A nanobody against a Nitrosopumilus output domain-containing protein

We start with a nanobody whose three binding loops rest on a mostly helical surface of a Nitrosopumilus output domain-containing protein. All the structures here come from models, and the effects on binding are predicted from those structures, not measured.

The target sequence, possibly one domain of the protein: MDEYKIKNLNADETYRELVATVIEHVLLGISVDSLEIVNKKLKEDHSITTSEIFDHPESLKSVLISLYGNSYDSILNKIKNIFDTSISQNSISDFVSVLER

The starting nanobody: QVQLVESGGGSVQAGGSLRLSCAASGYTLYIYKYGWFRQAPGKEREGVAALDRLENTTYYADSVKGRFTVSLDNAKNTVYLQMNSLKPEDTALYYCAAELLRPVLPRDPWYFDYWGQGTQVTVSA

Here is the predicted structure of the unmutated complex.
């Protein structure tokens, strides 16, 4: 396995883990059960895991709207606040833009 | 793995001003909270100012309110402490601190895992 492939994989993994950490933090702020419920719904309806959320923002949006309805905007605003001042990377901005629409 | 390097310390006469800087490196994307602490000889280390990015909140020790301001330049991963109207009682070794985002965060707003080496501030009468 090429060394630069390993480096590229690690950089991508860092962003995936950051997004997963943010989502987990926000959901645990709602209730102790919210994270488990969302993860179960993601797996059942979309066949994705928590570490894959970064790659599937539409799936996260669909699940959050389904579970939280009118409270989705409040959850989205908490997610955006964490990212607003952190990093202006195109991939994170793209992720957030999908959640906004 | 976060490293913090303070700068801007020095000697100043009472009533003067100094601006401390703390440059963060490493996994800076995970930093959600910065703090400034100080320790004078023979005293315990005390919190001076903190900036929590998740709650969009700043905290100050009563002894520095109105005189000190904490701020962040996120693009440079650098937190600042503007110190105005300095008093001899402000003489101390000043430390920068940071805390990393994780799913469950510490409840104590003054809890930090990562620390710089400190920069000396000396205020003469």
């Amino acid at each position: 396995m090429d060394e630069y492939k390993i480096k590229n994989l690690n950089a991508d993994e860092t962003y995936r883990e950051l997004v997963a950490t943010v989502i987990e933090h926000v959901l645990l702020g709602i209730s102790v059960d919210s994270l488990e419920i969302v993860n179960k719904k993601l797996k059942e309806d979309h066949s994705i895991t928590t570490s894959e959320i970064f790659d599937h923002p539409e799936s996260l949006k669909s699940v959050l709207i389904s579970l939280y309805g009118n409270s989705y905007d409040s959850i989205l605003n908490k997610i955006k606040n964490i990212f607003d001042t952190s990093i202006s990377q195109n991939s994170i901005s793209d992720f957030v833009s999908v959640l906004e629409r | 793995q976060v490293q913090l390097v303070e700068s801007g310390g020095g000697s100043v006469q009472a009533g003067g001003s100094l601006r401390l800087s703390c440059a963060a490196s490493g996994y800076t994307l995970y930093i959600y909270k910065y703090g400034w602490f100080r320790q004078a000889p023979g005293k315990e280390r005390e919190g001076v100012a903190a900036l929590d990015r998740l709650e969009n909140t700043t905290y100050y020790a009563d002894s520095v309110k109105g005189r000190f301001t904490v701020s962040l330049d996120n693009a440079k991963n650098t937190v600042y402490l503007q110190m105005n109207s300095l008093k001899p009682e402000d003489t101390a070794l000043y430390y920068c601190a940071a805390e990393l985002l994780r799913p469950v965060l510490p409840r104590d707003p003054w809890y930090f895992d990562y620390w710089g080496q400190g920069t000396q501030v000396t205020v003469s009468a």

Numbering runs sequentially along each chain, not by an antibody scheme. In CDR1, Leu29 lies against the target's Tyr15, Leu18 and Ile87, while Tyr30 touches target Leu18 and hydrogen-bonds to its backbone. In CDR2, Arg53 meets the target loop at Thr85 and Ser86, and Leu54 contacts target His25, Asn81 and Ile82. In CDR3, Leu101, Pro103 and Leu105 together cover the target's Thr21, Glu24 and His25. Each design is built on and compared with the best so far, which we call the template.

Our first design is p.Pro103Gln, and the predicted effect is negative. The proline sits against target Thr21 and Glu24, with a backbone hydrogen bond to His25. With glutamine, the binder cannot be placed reliably, so perhaps the ring helps hold CDR3 in shape.

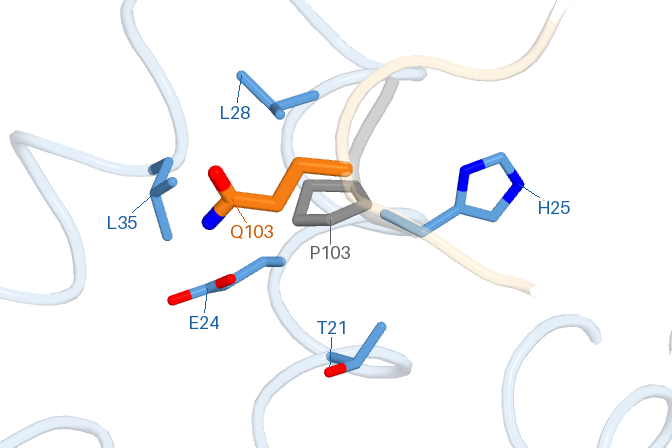
The p.Pro103Gln variant is overlaid on the template's pose near target Thr21, Glu24 and His25, with the old side chain gray, the new one orange and target residues blue. Throughout, dashed lines are the polar contacts of just the one model drawn; the description keeps to bonds found in a majority of the models.

Next, p.Leu29Pro leaves predicted binding about the same. Leucine's contacts with target Tyr15, Leu18 and Ile87 give way to a light brush against Thr14 and Leu18. Binder Tyr30 picks up target Glu17, which may offset the loss.

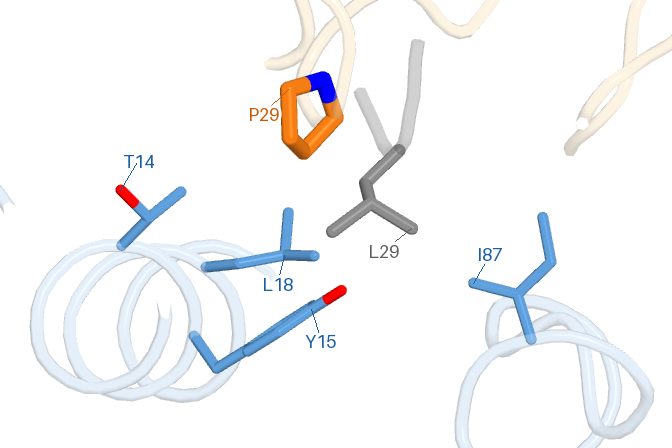
Here is p.Leu29Pro beside target Thr14, Tyr15, Leu18 and Ile87.

The replacement p.Leu101Asn is expected to reduce affinity sharply. Leucine rests on target Thr21, whereas the asparagine design finds no dependable pose. A shorter, polar amide probably cannot supply the same nonpolar contact.

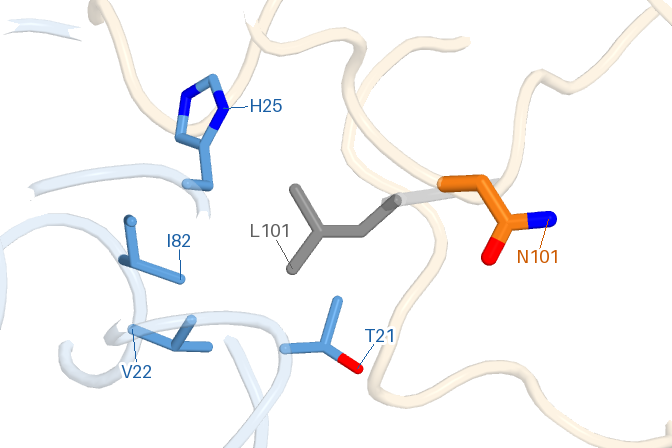
The p.Leu101Asn variant is overlaid on the template's pose by target Thr21, Val22, His25 and Ile82.

With p.Pro103His, the design underperforms in silico. Its placement is uncertain, so we cannot say what becomes of proline's contacts with target Thr21, Glu24 and His25. Lost loop rigidity is again a plausible cause.

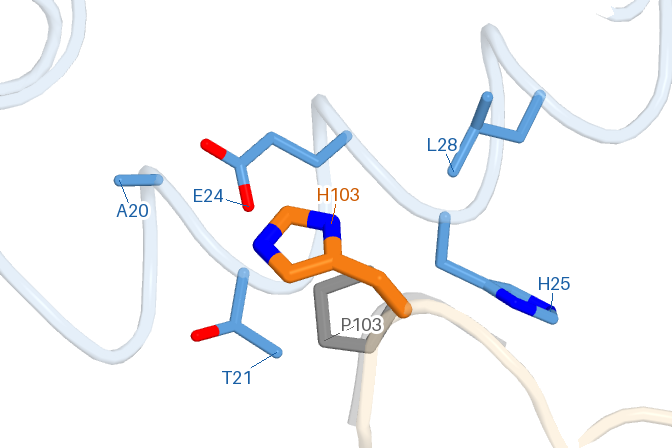
The p.Pro103His variant is set on the template's pose near target Thr21, Glu24 and His25.

In CDR2, p.Arg53Ser has a neutral predicted effect. Arginine leans on target Thr85 and Ser86 and hydrogen-bonds to the Thr85 backbone. Serine gives up that packing but bonds to Thr85 through its own backbone, so the long side chain seems dispensable. The template is unchanged.

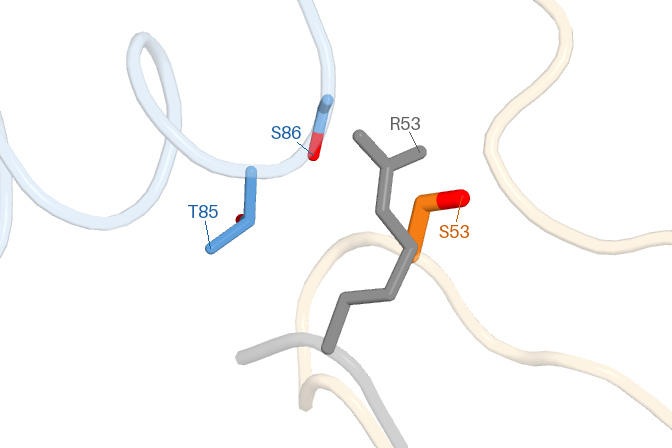
This view shows p.Arg53Ser with target Thr85 and Ser86.

Now p.Tyr27Arg, which is expected to enhance affinity. Tyrosine has no lasting contact with the target, but arginine forms a salt bridge with target Glu17. Pairing a long, positively charged side chain with that carboxylate likely explains the gain, and this design becomes the template.

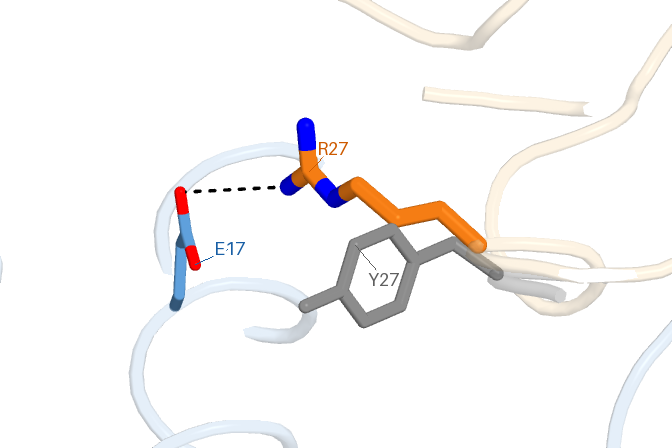
Here is p.Tyr27Arg with target Glu17.

For p.Tyr30Leu, the predicted effect is positive. Leucine stays against target Glu17 and Leu18, though it cannot make tyrosine's hydrogen bond to the Leu18 backbone. Meanwhile binder Leu29 gains target Thr14, and binder Arg53 bonds to the backbone of target Ser86, so the benefit may come from the neighbors settling differently. We carry Leu30 forward.

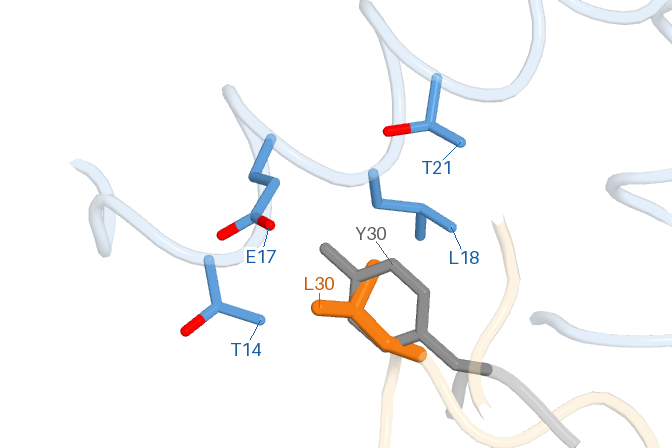
The replacement p.Tyr30Leu appears among target Thr14, Glu17, Leu18 and Thr21.

On this background, p.Leu29Pro outperforms the template in silico. Leucine and proline both lie against target Thr14 and Tyr15, so the contacts do not explain the difference. Notice that the same replacement was neutral before Arg27 and Leu30 arrived: its value appears to depend on the surrounding loop. Pro29 joins the template.

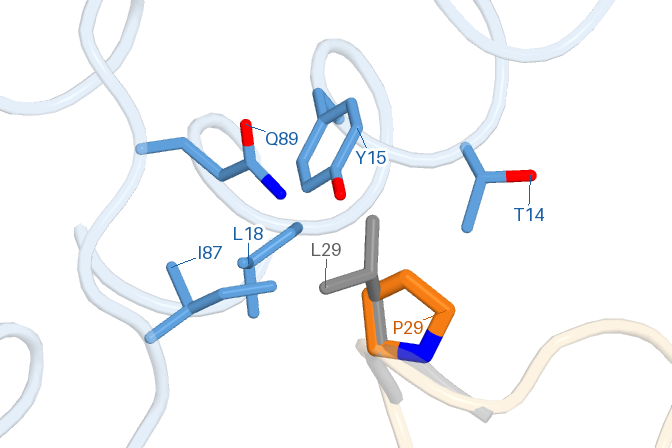
This view shows p.Leu29Pro with target Thr14, Tyr15, Leu18 and Ile87.

The pair p.Leu101Met + p.Pro103Gln comes out about level in silico. Methionine extends leucine's contact with target Thr21 to Leu18, Val22 and His25. Glutamine keeps the backbone bond to target His25, trades Thr21 for Leu28 and hydrogen-bonds to Glu24. The wider contact brings no predicted advantage, and the pair is not kept.

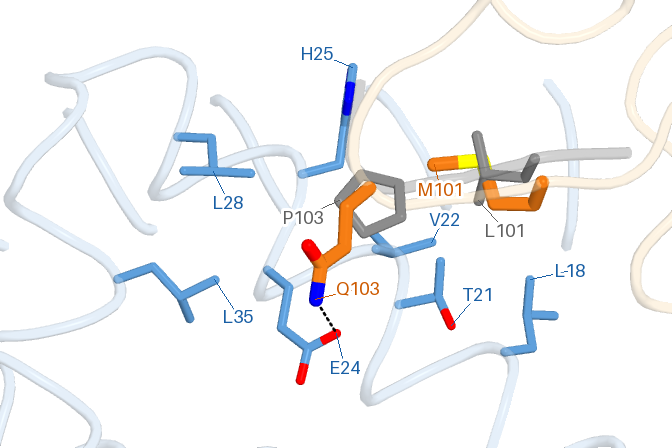
Here is p.Leu101Met + p.Pro103Gln along target Leu18, Thr21, Val22, Glu24, His25 and Leu28.

Taken alone, p.Pro103Gln is expected to reduce affinity. Glutamine again bonds to target Glu24 and reaches Leu28, while leaving Thr21. The new hydrogen bond apparently does not repay the loss of proline's fit or rigidity.

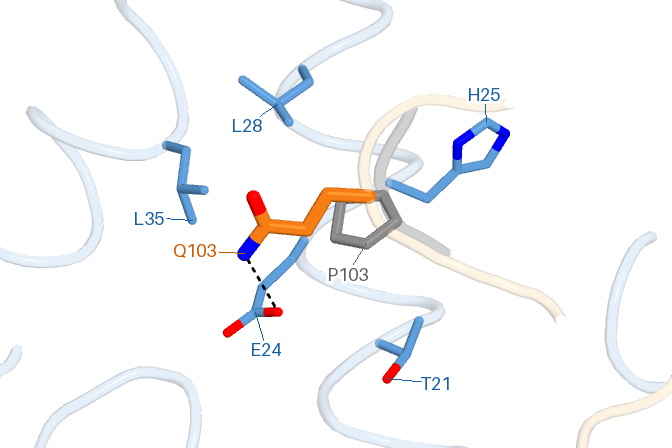
The replacement p.Pro103Gln appears beside target Thr21, Glu24, His25 and Leu28.

The other half, p.Leu101Met, makes little predicted difference. Methionine again spreads from target Thr21 onto Leu18, Val22 and His25, suggesting that either nonpolar side chain serves. Why it seems to cushion Gln103 in the pair is unclear from the contacts. Leu101 stays.

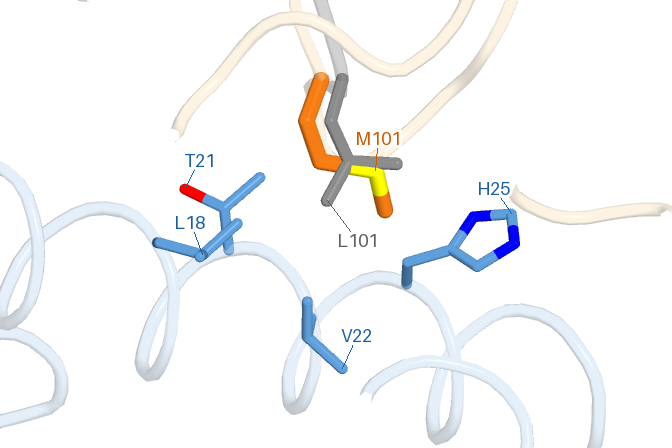
This view shows p.Leu101Met with target Leu18, Thr21, Val22 and His25.

Farther along CDR3, p.Leu105Tyr has a negative predicted effect. Both side chains rest on target His25, so the contacts offer no explanation, though the larger aromatic ring may be harder to accommodate.

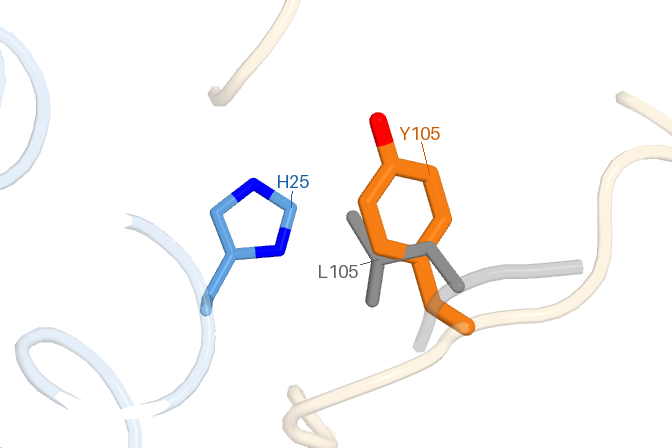
Here is p.Leu105Tyr beside target His25.

The design with p.Leu54Pro underperforms by a wide margin in silico. Leucine sits against target Ile82, and with proline no convincing binding arrangement emerges. Proline has less reach and restricts the backbone, and either could disturb CDR2.

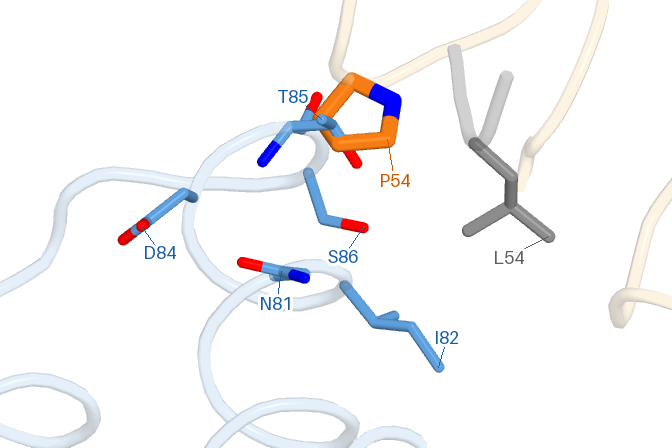
The p.Leu54Pro variant is overlaid on the template's pose near target Asn81, Ile82 and Thr85.

For p.Arg27Val + p.Leu105Asp, the predicted effect is strongly negative. Valine loses the salt bridge to target Glu17, and aspartate only grazes target His25, where leucine had packed. The whole binder moves: its Pro29 leaves target Thr14 and Tyr15, and its Leu30 leaves Glu17. Binder Arg53, Asn74 and Leu101 make new contacts with target Ile82, Asp84 and His25, respectively, but apparently cannot compensate. We cannot divide the loss between the two replacements.

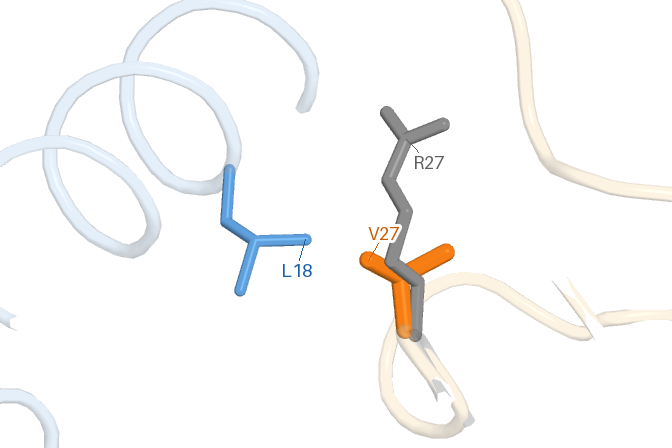
The p.Arg27Val replacement is shown near target Leu18, with the old binder overlaid on the new pose.

The replacement p.Arg102Ser is expected to reduce affinity. Arginine and serine alike only skim target Thr21 and His25, so direct contact does not account for it. Arginine might support the loop's shape or favor this acidic target through its charge.

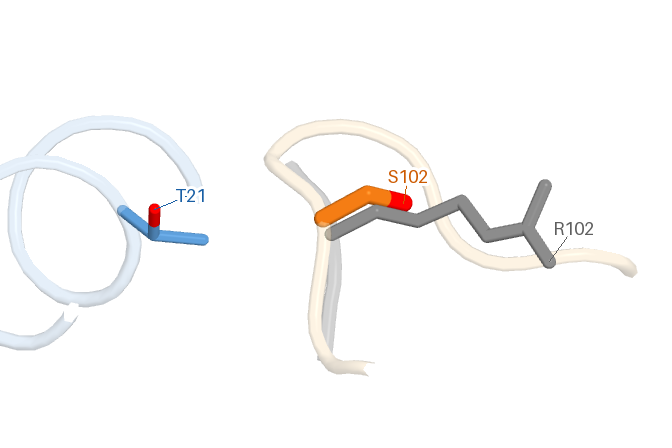
This view shows p.Arg102Ser near target Thr21.

With p.Leu30Phe + p.Leu105Val, the design outperforms the template in silico. Phenylalanine keeps leucine's contacts with target Thr14, Glu17 and Leu18 and adds Thr21. Valine remains on target His25, which binder Leu54 now touches too. A broad ring may cover the helix better, but neither replacement is tested alone, so neither gets sole credit. Both are carried forward.

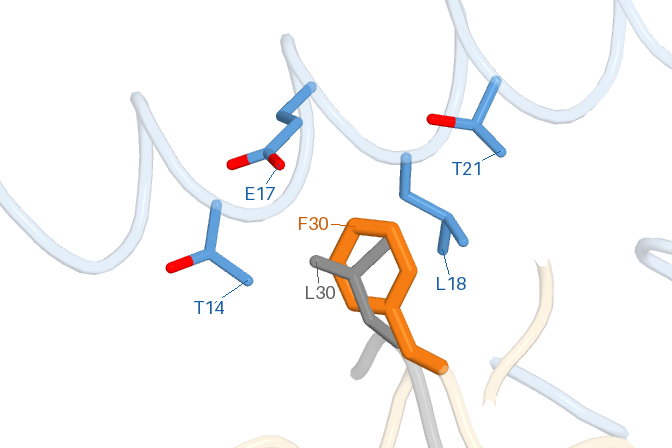
Here is p.Leu30Phe against target Thr14, Glu17, Leu18 and Thr21.

Then p.Phe30Ile is expected to reduce affinity greatly. Phenylalanine spans target Thr14, Glu17, Leu18 and Thr21, while the isoleucine design cannot be positioned with confidence. Since leucine is accepted here, losing the ring is unlikely to be the whole story; isoleucine's branch next to the backbone may fit poorly.

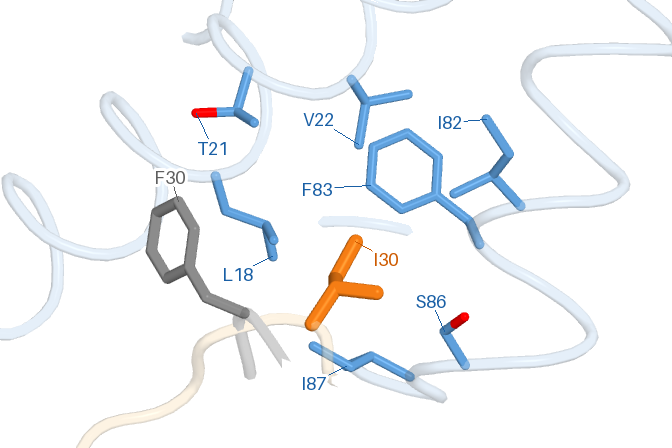
The p.Phe30Ile variant is set on the template's pose near target Leu18, Thr21, Val22 and Ile82.

The best design overall is therefore p.Tyr27Arg + p.Leu29Pro + p.Tyr30Phe + p.Leu105Val. It far outperforms the starting nanobody in silico, and its interface is modelled with confidence.

Its sequence: QVQLVESGGGSVQAGGSLRLSCAASGRTPFIYKYGWFRQAPGKEREGVAALDRLENTTYYADSVKGRFTVSLDNAKNTVYLQMNSLKPEDTALYYCAAELLRPVVPRDPWYFDYWGQGTQVTVSA

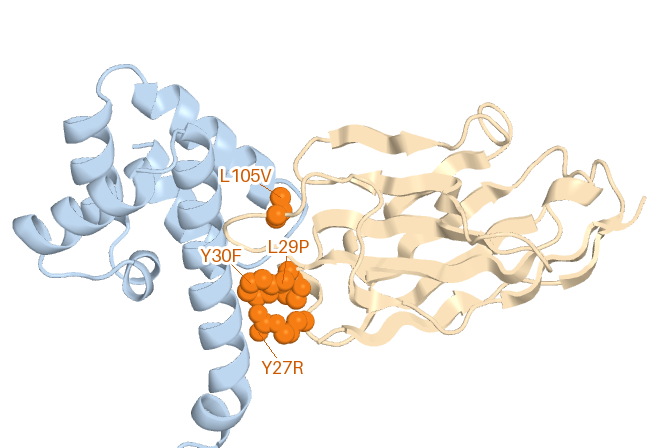
The final complex has the target in pale blue and the binder in pale orange, with side chains that differ from the start as orange spheres.

So what does this target want from a binder? The predictions favor nonpolar cover along the target helix from Thr14 to His25, with a positive charge facing Glu17. In CDR1, that means Arg27 for the salt bridge, Pro29 against target Tyr15 once its neighbors suit it, and Phe30 lying along the helix. In CDR2, they favor Leu54 against target His25 and Ile82, while position 53 accepts arginine or serine. Framework Asn74 meets target Thr85 and Ser86, though its importance is untested. In CDR3, they favor leucine or methionine at 101, arginine at 102, proline at 103 with its backbone bond to target His25, and an aliphatic side chain such as valine or leucine at 105.

On the binder, the predictions disfavor isoleucine at 30, proline at 54 and asparagine at 101 most strongly. They also weigh against serine at 102, glutamine or histidine alone at 103, tyrosine at 105, and losing Arg27 while placing an acid at 105. Throughout, they appear to favor a side chain that suits its loop over one that merely touches more of the target.